The surface our antibody covers is built from a few beta strands and the helix beside them. It offers a hydrophobic patch, an exposed strand edge, and a scattering of acidic and basic side chains. It belongs to a DUF3906 domain-containing protein from Bacillaceae, and our sequence may represent a single domain of that protein.

Here is the target: MAYLYRFSVQLEEKEISAVILAENDEAAFRQLDVELEKFYLKEPGVQEVALREKKRAAKTAGYIFDEDEKGW

And here is the antibody Fv we start from: VH: QVQLVQSGAEVKKPGSSVKVSCKASGYTFTDFAIHWVRQAPGQGLEWIGVIGPKTGITAYNQKFKGRATITADKSTSTAYMELSSLRSEDTAVYYCARLDLDDDGSTNYLGVWGQGTLVTVSS VL: QIQLTQSPSSLSASVGDRVTITCSASSSVTYIYWYQQKPGKAPKAWIYKTSTLASGVPSRFSGSGSGTDYTLTISSLQPEDFATYYCQQNDSLEYTFGGGTKVEIK

Here is the predicted structure of the unmutated complex.
Amino acid sequence: MAYLYRFSVQLEEKEISAVILAENDEAAFRQLDVELEKFYLKEPGVQEVALREKKRAAKTAGYIFDEDEKGW
Amino acid sequence: QVQLVQSGAEVKKPGSSVKVSCKASGYTFTDFAIHWVRQAPGQGLEWIGVIGPKTGITAYNQKFKGRATITADKSTSTAYMELSSLRSEDTAVYYCARLDLDDDGSTNYLGVWGQGTLVTVSS
Amino acid sequence: QIQLTQSPSSLSASVGDRVTITCSASSSVTYIYWYQQKPGKAPKAWIYKTSTLASGVPSRFSGSGSGTDYTLTISSLQPEDFATYYCQQNDSLEYTFGGGTKVEIK
């Protein structure tokens, strides 16, 4: 069984979202580190990380982000 | 021997804040998430949130979002849970707990628990 | 949030009795985890992944179920089994626990 995890990651000058597929929370936490290291050649200055959403990953799954509906 | 030792009991007034500590020993602190769970007198268990201490990843029960802040200090192997704007219904024993994993890392269960910290909120 | 409903909320039984506790989820979950808690003590992990006994748990305990309906069974109740048992899920972001089942020995 796998899940899609959505994290918000506050960097020094911007906030990004990361979507991680993993079988459990611990694996998702570790994979986020791996994906950030892959994406950024230099350490990106991560200030805060929060898990925002988790859902079961069926055969097809996804997240919709609406930048205008903050705080929900 | 893996161990979580929590700070002592506290008595607080409504509207104030409390910060409970959870010192870990016997393992590599950054390898496992720390969860916080509370139990009001005579009632069941209620999950507050979690921190992954390596990167500080947090997640919160929506009920406590905005009032609970979970942090970790890697240099002292200590996790903290702070609850603000206290009310009488926040009177409870607060537990920290660490996940355990089986050999393939596929299980998330709370295998190691602290002794609990009684927080009493009264006028 | 996935709600877990335990039944019964309490029970009283004799040494040697078979005891069954149920845990019903508001939506399908992958696994249920069980914890035993004695008065004045922190909970202990008891059964994980629905049916796997935690280390040191006597073989008279068993767990089963799938989808929304899960059980913890004690085949022959012993005096040391006096405790409250909680089910728990982590299929959602927010972990939730059942309301607990208090087991008393007559």

Every structure and outcome we discuss is a computer prediction, with nothing measured at the bench. Antibody residues carry H: for the heavy chain or L: for the light chain, and target residues have no prefix. Numbering runs sequentially along each chain. We compare each variant with the baseline, meaning the best design up to that point.

## Variant 1: CDR-H3 and CDR-L3

We begin with H:Asn108Glu and L:Asp91Glu, and predicted binding is greatly reduced. In the baseline, H:Asn108 rests against Asn24, while L:Asp91 hydrogen-bonds to Tyr3 and forms a salt bridge with Arg56. The variant cannot be placed reliably on the target, so we have no new contacts to inspect and cannot divide the blame.

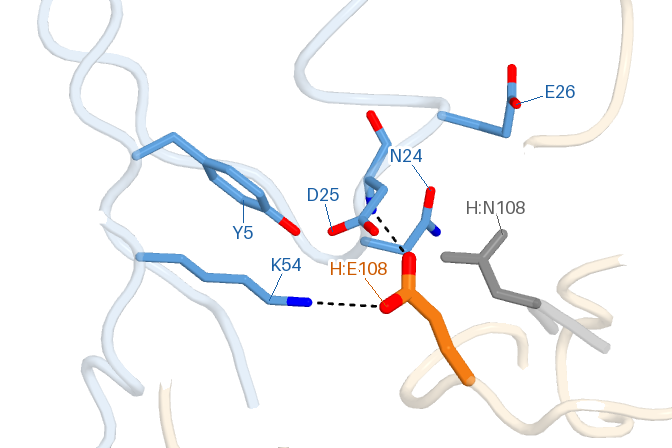
H:Asn108Glu is shown with Tyr5, Asn24, Asp25, Glu26 and Lys54, with the old side chain gray, the new one orange and target residues blue. The close-ups each come from a single predicted structure, whose polar contacts are dashed; a bond that most other predictions lack is treated as absent in the text.

## Variant 2: CDR-H2 and CDR-L3

Pairing H:Ile57Phe with L:Asn90Tyr is predicted to diminish binding. H:Ile57 sits in the hydrophobic patch of Phe7, Phe29, Leu32 and Val49, and the backbone of L:Asn90 hydrogen-bonds to Lys54. Either new ring might be too bulky, but the modelled complex is too uncertain to tell us.

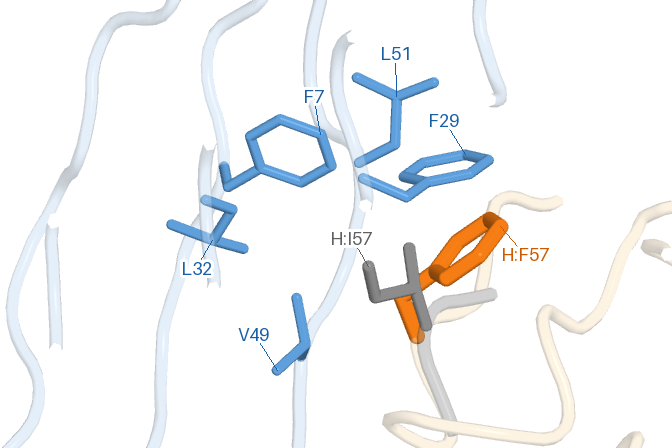
H:Ile57Phe appears among Phe7, Phe29, Leu32, Val49 and Leu51.

## Variant 3: A serine in CDR-L3

With L:Ser92Phe, predicted affinity falls sharply. The serine only grazes Lys54, so its contacts do not explain the loss, and the variant has no dependable pose. Perhaps this part of the loop lacks room for a large ring.

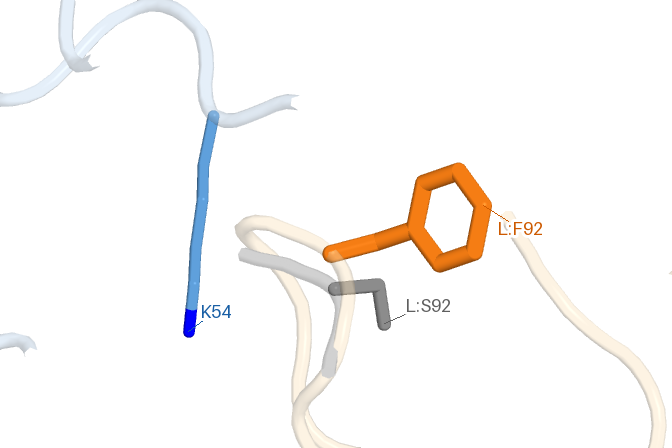
L:Ser92Phe is drawn with Lys54.

## Variant 4: An asparagine in CDR-L3

Next comes L:Asn90Glu, which is predicted to bind worse. You might expect an acid to suit nearby Lys54, but the existing hydrogen bond uses the antibody's backbone. With no trustworthy placement for the variant, we can only suggest that asparagine helps shape the loop.

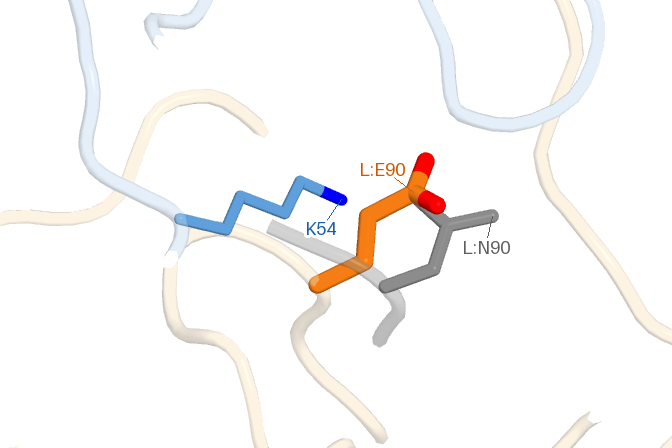
L:Asn90Glu is shown with Lys54.

## Variant 5: An aspartate in CDR-H1

The charge reversal H:Asp31Arg is predicted to be tolerated, with no clear gain. Both residues hydrogen-bond to Arg30 through their backbone. The arginine also packs against Arg30 but brings two positive charges close together, and those effects may cancel. We keep the aspartate.

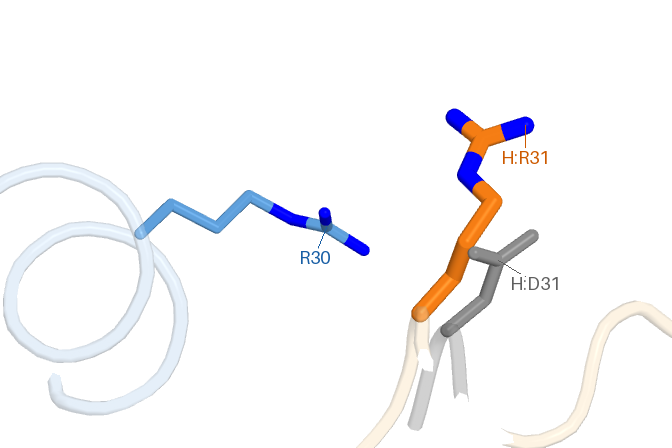
H:Asp31Arg appears with Arg30.

## Variant 6: A leucine in CDR-L3

L:Leu93Asp is predicted to be severely damaging. The leucine lies along the target strand at Leu51, Arg52 and Glu53, and with aspartate no convincing complex emerges. The likely costs are lost hydrophobic contact and a negative charge placed near Glu53.

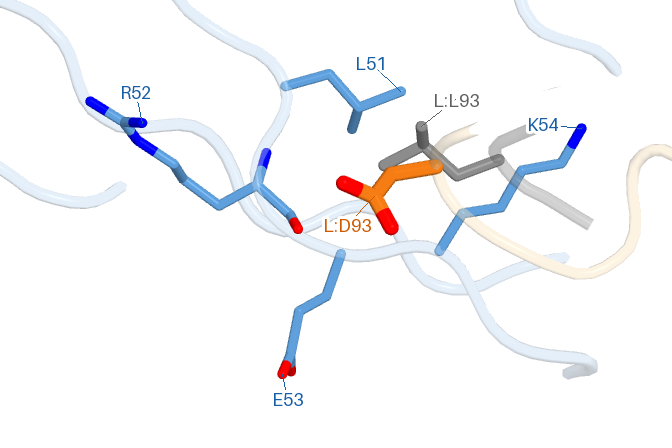
L:Leu93Asp is drawn with Leu51, Arg52, Glu53 and Lys54.

## Variant 7: An isoleucine in CDR-H2

Now take H:Ile57Val, for which predicted binding is improved. Valine, one carbon smaller, keeps the contacts with Phe7, Phe29 and Val49 and exchanges Leu32 for Ala50. Next door, H:Thr58 makes backbone-to-backbone hydrogen bonds with Val49 and Leu51, so a smaller side chain may let the loop settle more comfortably against that strand edge. This becomes our baseline.

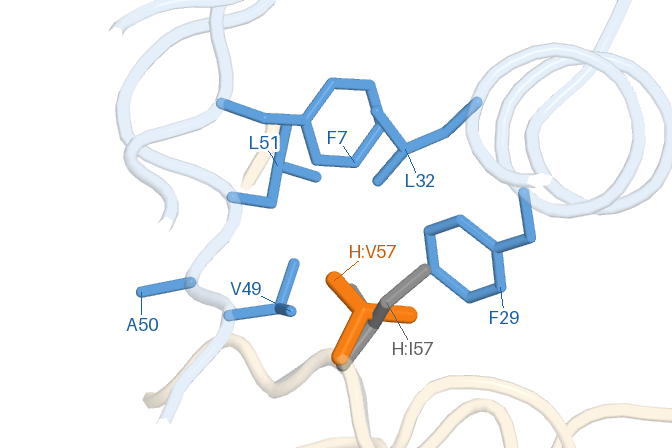
H:Ile57Val appears among Phe7, Phe29, Leu32, Val49, Ala50 and Leu51.

## Variant 8: A phenylalanine in CDR-H1

H:Phe32Leu leaves predicted binding essentially unchanged. The phenylalanine hardly reaches Glu26, whereas the leucine packs against it. A little more nonpolar contact with a charged residue apparently counts for little here, and we do not carry it forward.

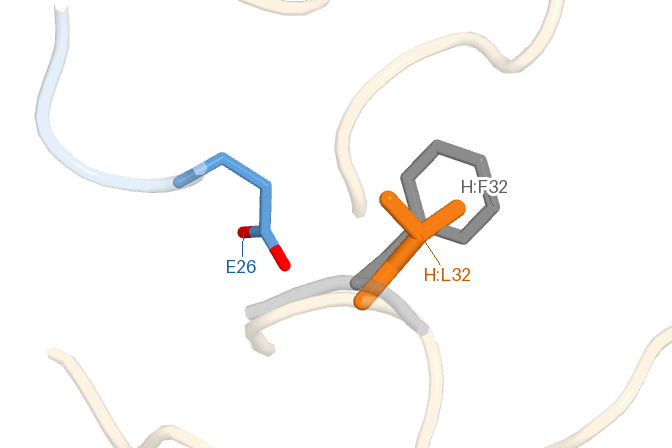
H:Phe32Leu is shown with Glu26.

## Variant 9: CDR-H2 and CDR-L3

When H:Thr55Arg comes together with L:Glu94Pro, predicted affinity rises. Where the threonine simply touches Asp33 on the helix, the arginine forms a salt bridge with it and also leans on Val49. Neither residue at L:94 has a lasting target contact, but neighbouring L:Tyr95 gains a hydrogen bond and packing with Lys54, possibly because proline adjusts the loop.

Some packing is lost, between H:Ala33 and Phe29, H:Val57 and Ala50, and L:Leu93 and Arg52. The salt bridge is a tempting explanation for the net gain, but neither change is tested alone. Both join the baseline.

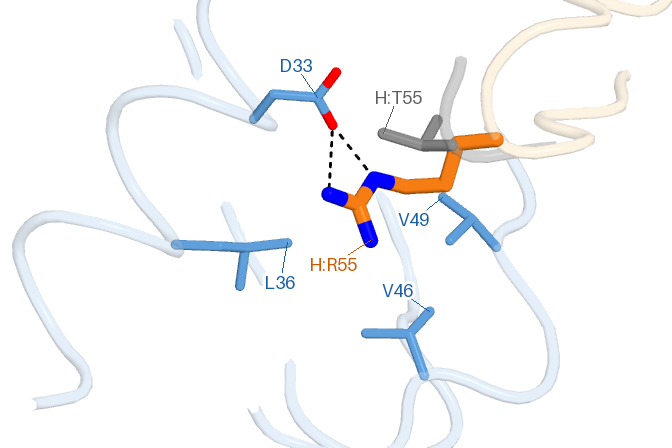
H:Thr55Arg is drawn with Asp33, Leu36, Val46 and Val49.

## Variant 10: A tyrosine in CDR-L3

L:Tyr95Asn is predicted to bind far worse. The tyrosine hydrogen-bonds to both Asp25 and Lys54 and packs against the lysine. Asparagine is polar too, but presumably too short, and it holds no steady contact. The salt bridge from L:Asp91 to Arg56 also disappears.

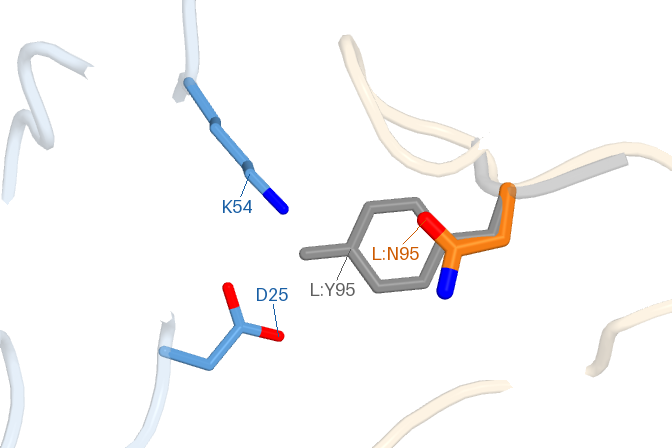
L:Tyr95Asn appears with Asp25 and Lys54.

## Variant 11: CDR-H2 and CDR-L3

Combine H:Val57Met with L:Ser92Pro, and predicted affinity falls steeply. In the baseline, the valine nestles against Phe7, Phe29 and Val49, and the serine brushes Lys54. The variant's position on the target is unresolved. Methionine could crowd the patch, proline could distort the loop, or both.

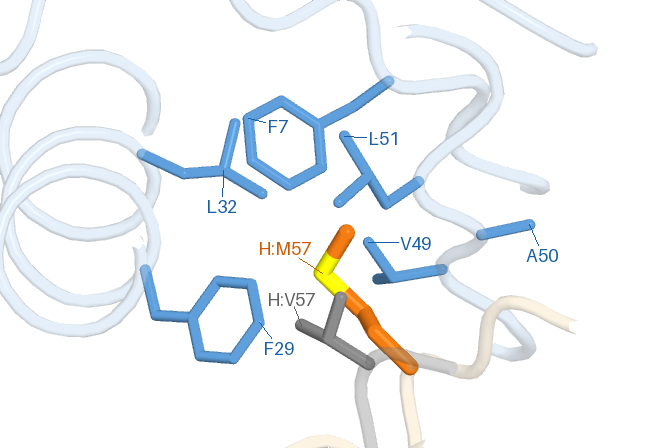
H:Val57Met, with the variant laid onto the earlier design's pose, is shown with Phe7, Phe29, Leu32, Val49, Ala50 and Leu51.

## Variant 12: An alanine in CDR-H2

H:Ala59Leu is predicted to diminish binding greatly. The alanine touches Leu51, right beside the backbone pairing made by H:Thr58. Leucine yields no reliable arrangement of the complex. We can infer that the chains run too close here for a bigger side chain, even a hydrophobic one.

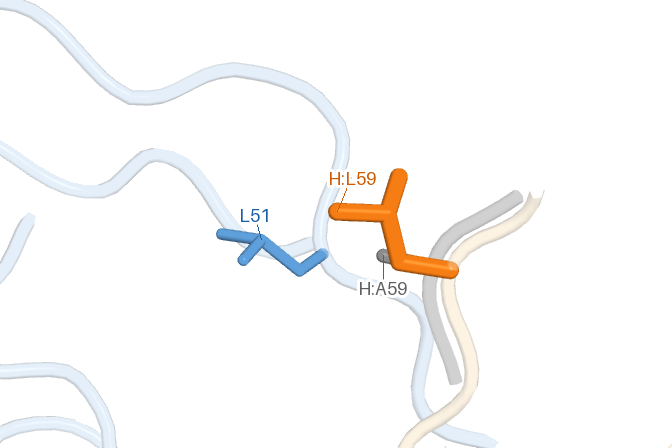
H:Ala59Leu is drawn with Leu51.

## Variant 13: A leucine in CDR-H3

H:Leu99Thr is predicted to boost binding. Leucine only packs against Glu26 on the helix, while threonine keeps that contact and adds a hydrogen bond. A hydroxyl gives a carboxylate the polar partner that leucine cannot, which plausibly explains the gain. The threonine goes into the baseline.

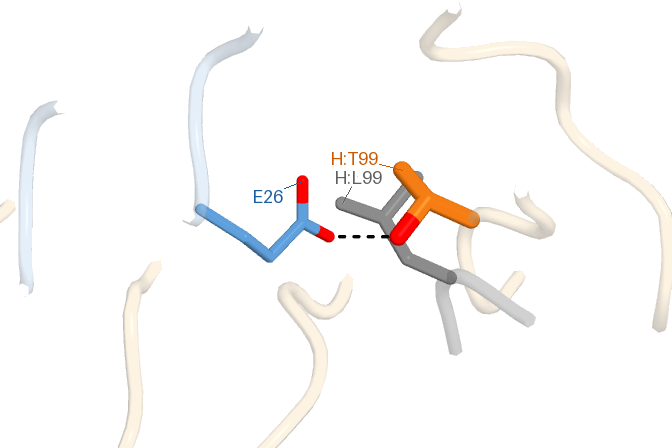
H:Leu99Thr is shown with Glu26.

## Variant 14: CDR-L1 and CDR-L3

With L:Val29Tyr and L:Leu93Phe, predicted binding is reduced. Position L:29 only skims Arg56, before and after. The phenylalanine keeps the leucine's contacts with Leu51 and Glu53 and adds Lys54, while L:Ser28 now bonds to Arg56 through its backbone instead of its side chain. These contacts do not clearly explain the loss or tell us which change causes it.

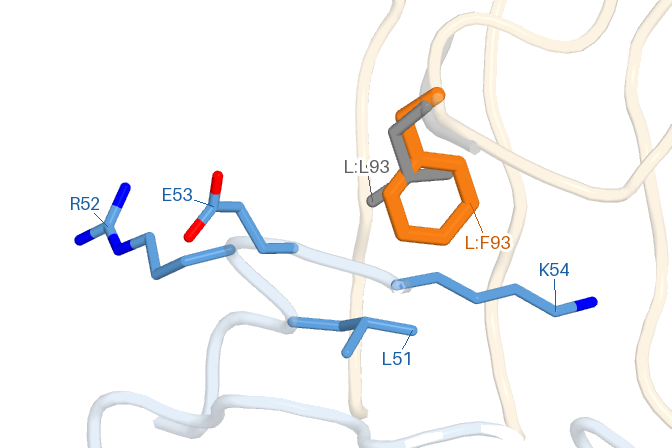
L:Leu93Phe appears with Leu51, Arg52, Glu53 and Lys54.

## Variant 15: CDR-H3 and CDR-L3

The pair H:Leu101Asn and L:Tyr95Arg is predicted to be highly damaging. At this stage, neither residue at H:101 engages the target consistently. The arginine gives up both of the tyrosine's hydrogen bonds and scarcely reaches Asp25. Elsewhere, H:Pro53 picks up Phe29 and H:Asn108 loses its packing with Asn24. Given the result for L:Tyr95Asn, we suspect the missing tyrosine, though this pair cannot prove it.

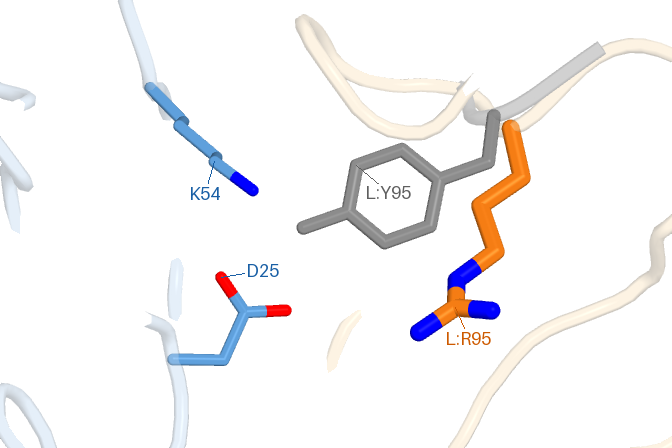
L:Tyr95Arg is drawn with Asp25 and Lys54.

## Variant 16: An aspartate in CDR-L3

For L:Asp91Trp, predicted affinity falls a long way. Tryptophan still packs against Tyr3 and Arg56, but the aspartate's hydrogen bond and salt bridge are gone, as is the hydrogen bond from L:Ser28 to Arg56. Bulk seems a poor substitute for a well-placed charge. Recall that glutamate keeps the charge and also fares badly, so length may matter too, although that variant carries a second change.

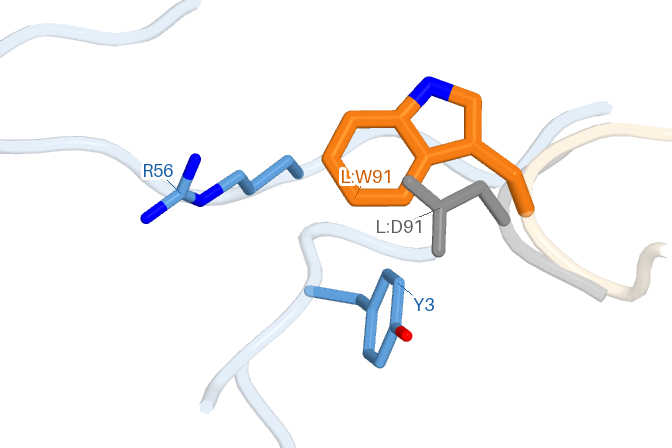
L:Asp91Trp is shown with Tyr3 and Arg56.

## Variant 17: A lysine in CDR-H2

After H:Lys54Arg, predicted binding is about the same. The lysine makes only glancing contact with Asp33, and the arginine lies against Arg30 instead. Neither forms a salt bridge, which may be why the swap matters so little. The lysine stays.

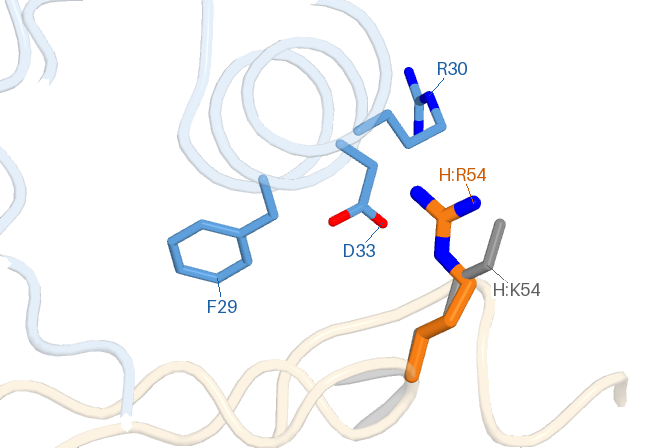
H:Lys54Arg appears with Phe29, Arg30 and Asp33.

## Variant 18: A tyrosine in CDR-L3

L:Tyr95Leu is predicted to bind much worse. Leucine cannot make the tyrosine's hydrogen bonds to Asp25 and Lys54 and finds no stable contact of its own, while H:Asn108 again loses its packing with Asn24. Taken with asparagine and arginine, this suggests that the site needs both the ring's reach and the hydroxyl at its tip.

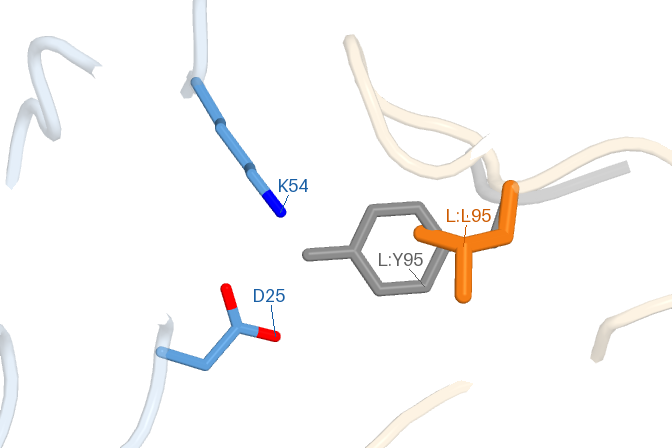
L:Tyr95Leu is drawn with Asp25 and Lys54.

## What this target wants

Our best design carries H:Thr55Arg, H:Ile57Val, H:Leu99Thr and L:Glu94Pro. It is predicted to bind far better than the start, with moderate confidence in the modelled interface.

Here is its sequence: VH: QVQLVQSGAEVKKPGSSVKVSCKASGYTFTDFAIHWVRQAPGQGLEWIGVIGPKRGVTAYNQKFKGRATITADKSTSTAYMELSSLRSEDTAVYYCARTDLDDDGSTNYLGVWGQGTLVTVSS VL: QIQLTQSPSSLSASVGDRVTITCSASSSVTYIYWYQQKPGKAPKAWIYKTSTLASGVPSRFSGSGSGTDYTLTISSLQPEDFATYYCQQNDSLPYTFGGGTKVEIK

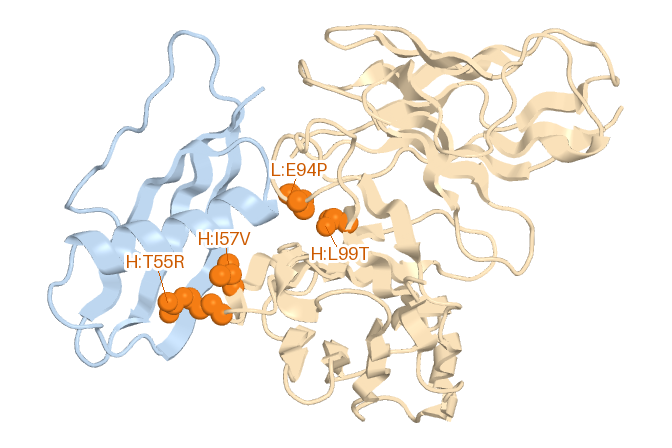
The whole final complex is shown with the target pale blue, the antibody pale orange and the side chains that differ from the start as orange spheres.

Along the strand edge, the predictions favor a close fit from CDR-H2. The backbone of H:Thr58 pairs with Val49 and Leu51, flanked by compact hydrophobic residues: valine at H:57 against Phe7, Phe29 and Val49, and alanine at H:59 against Leu51. On the helix, they favor polar partners for the acids, with threonine at H:99 for Glu26 and arginine at H:55 for Asp33, the latter supported only in company with proline at L:94.

In CDR-L3, they favor aspartate at L:91 for Tyr3 and Arg56, leucine at L:93 over Leu51 and Glu53, and tyrosine at L:95 bridging Asp25 and Lys54. They argue against replacing those three, putting glutamate at L:90, or adding bulk at H:59 or L:92. Extra contact alone brings no predicted reward at H:31, H:32 or H:54. What this surface appears to want is small side chains where the backbones meet, and polar groups that reach its charged residues.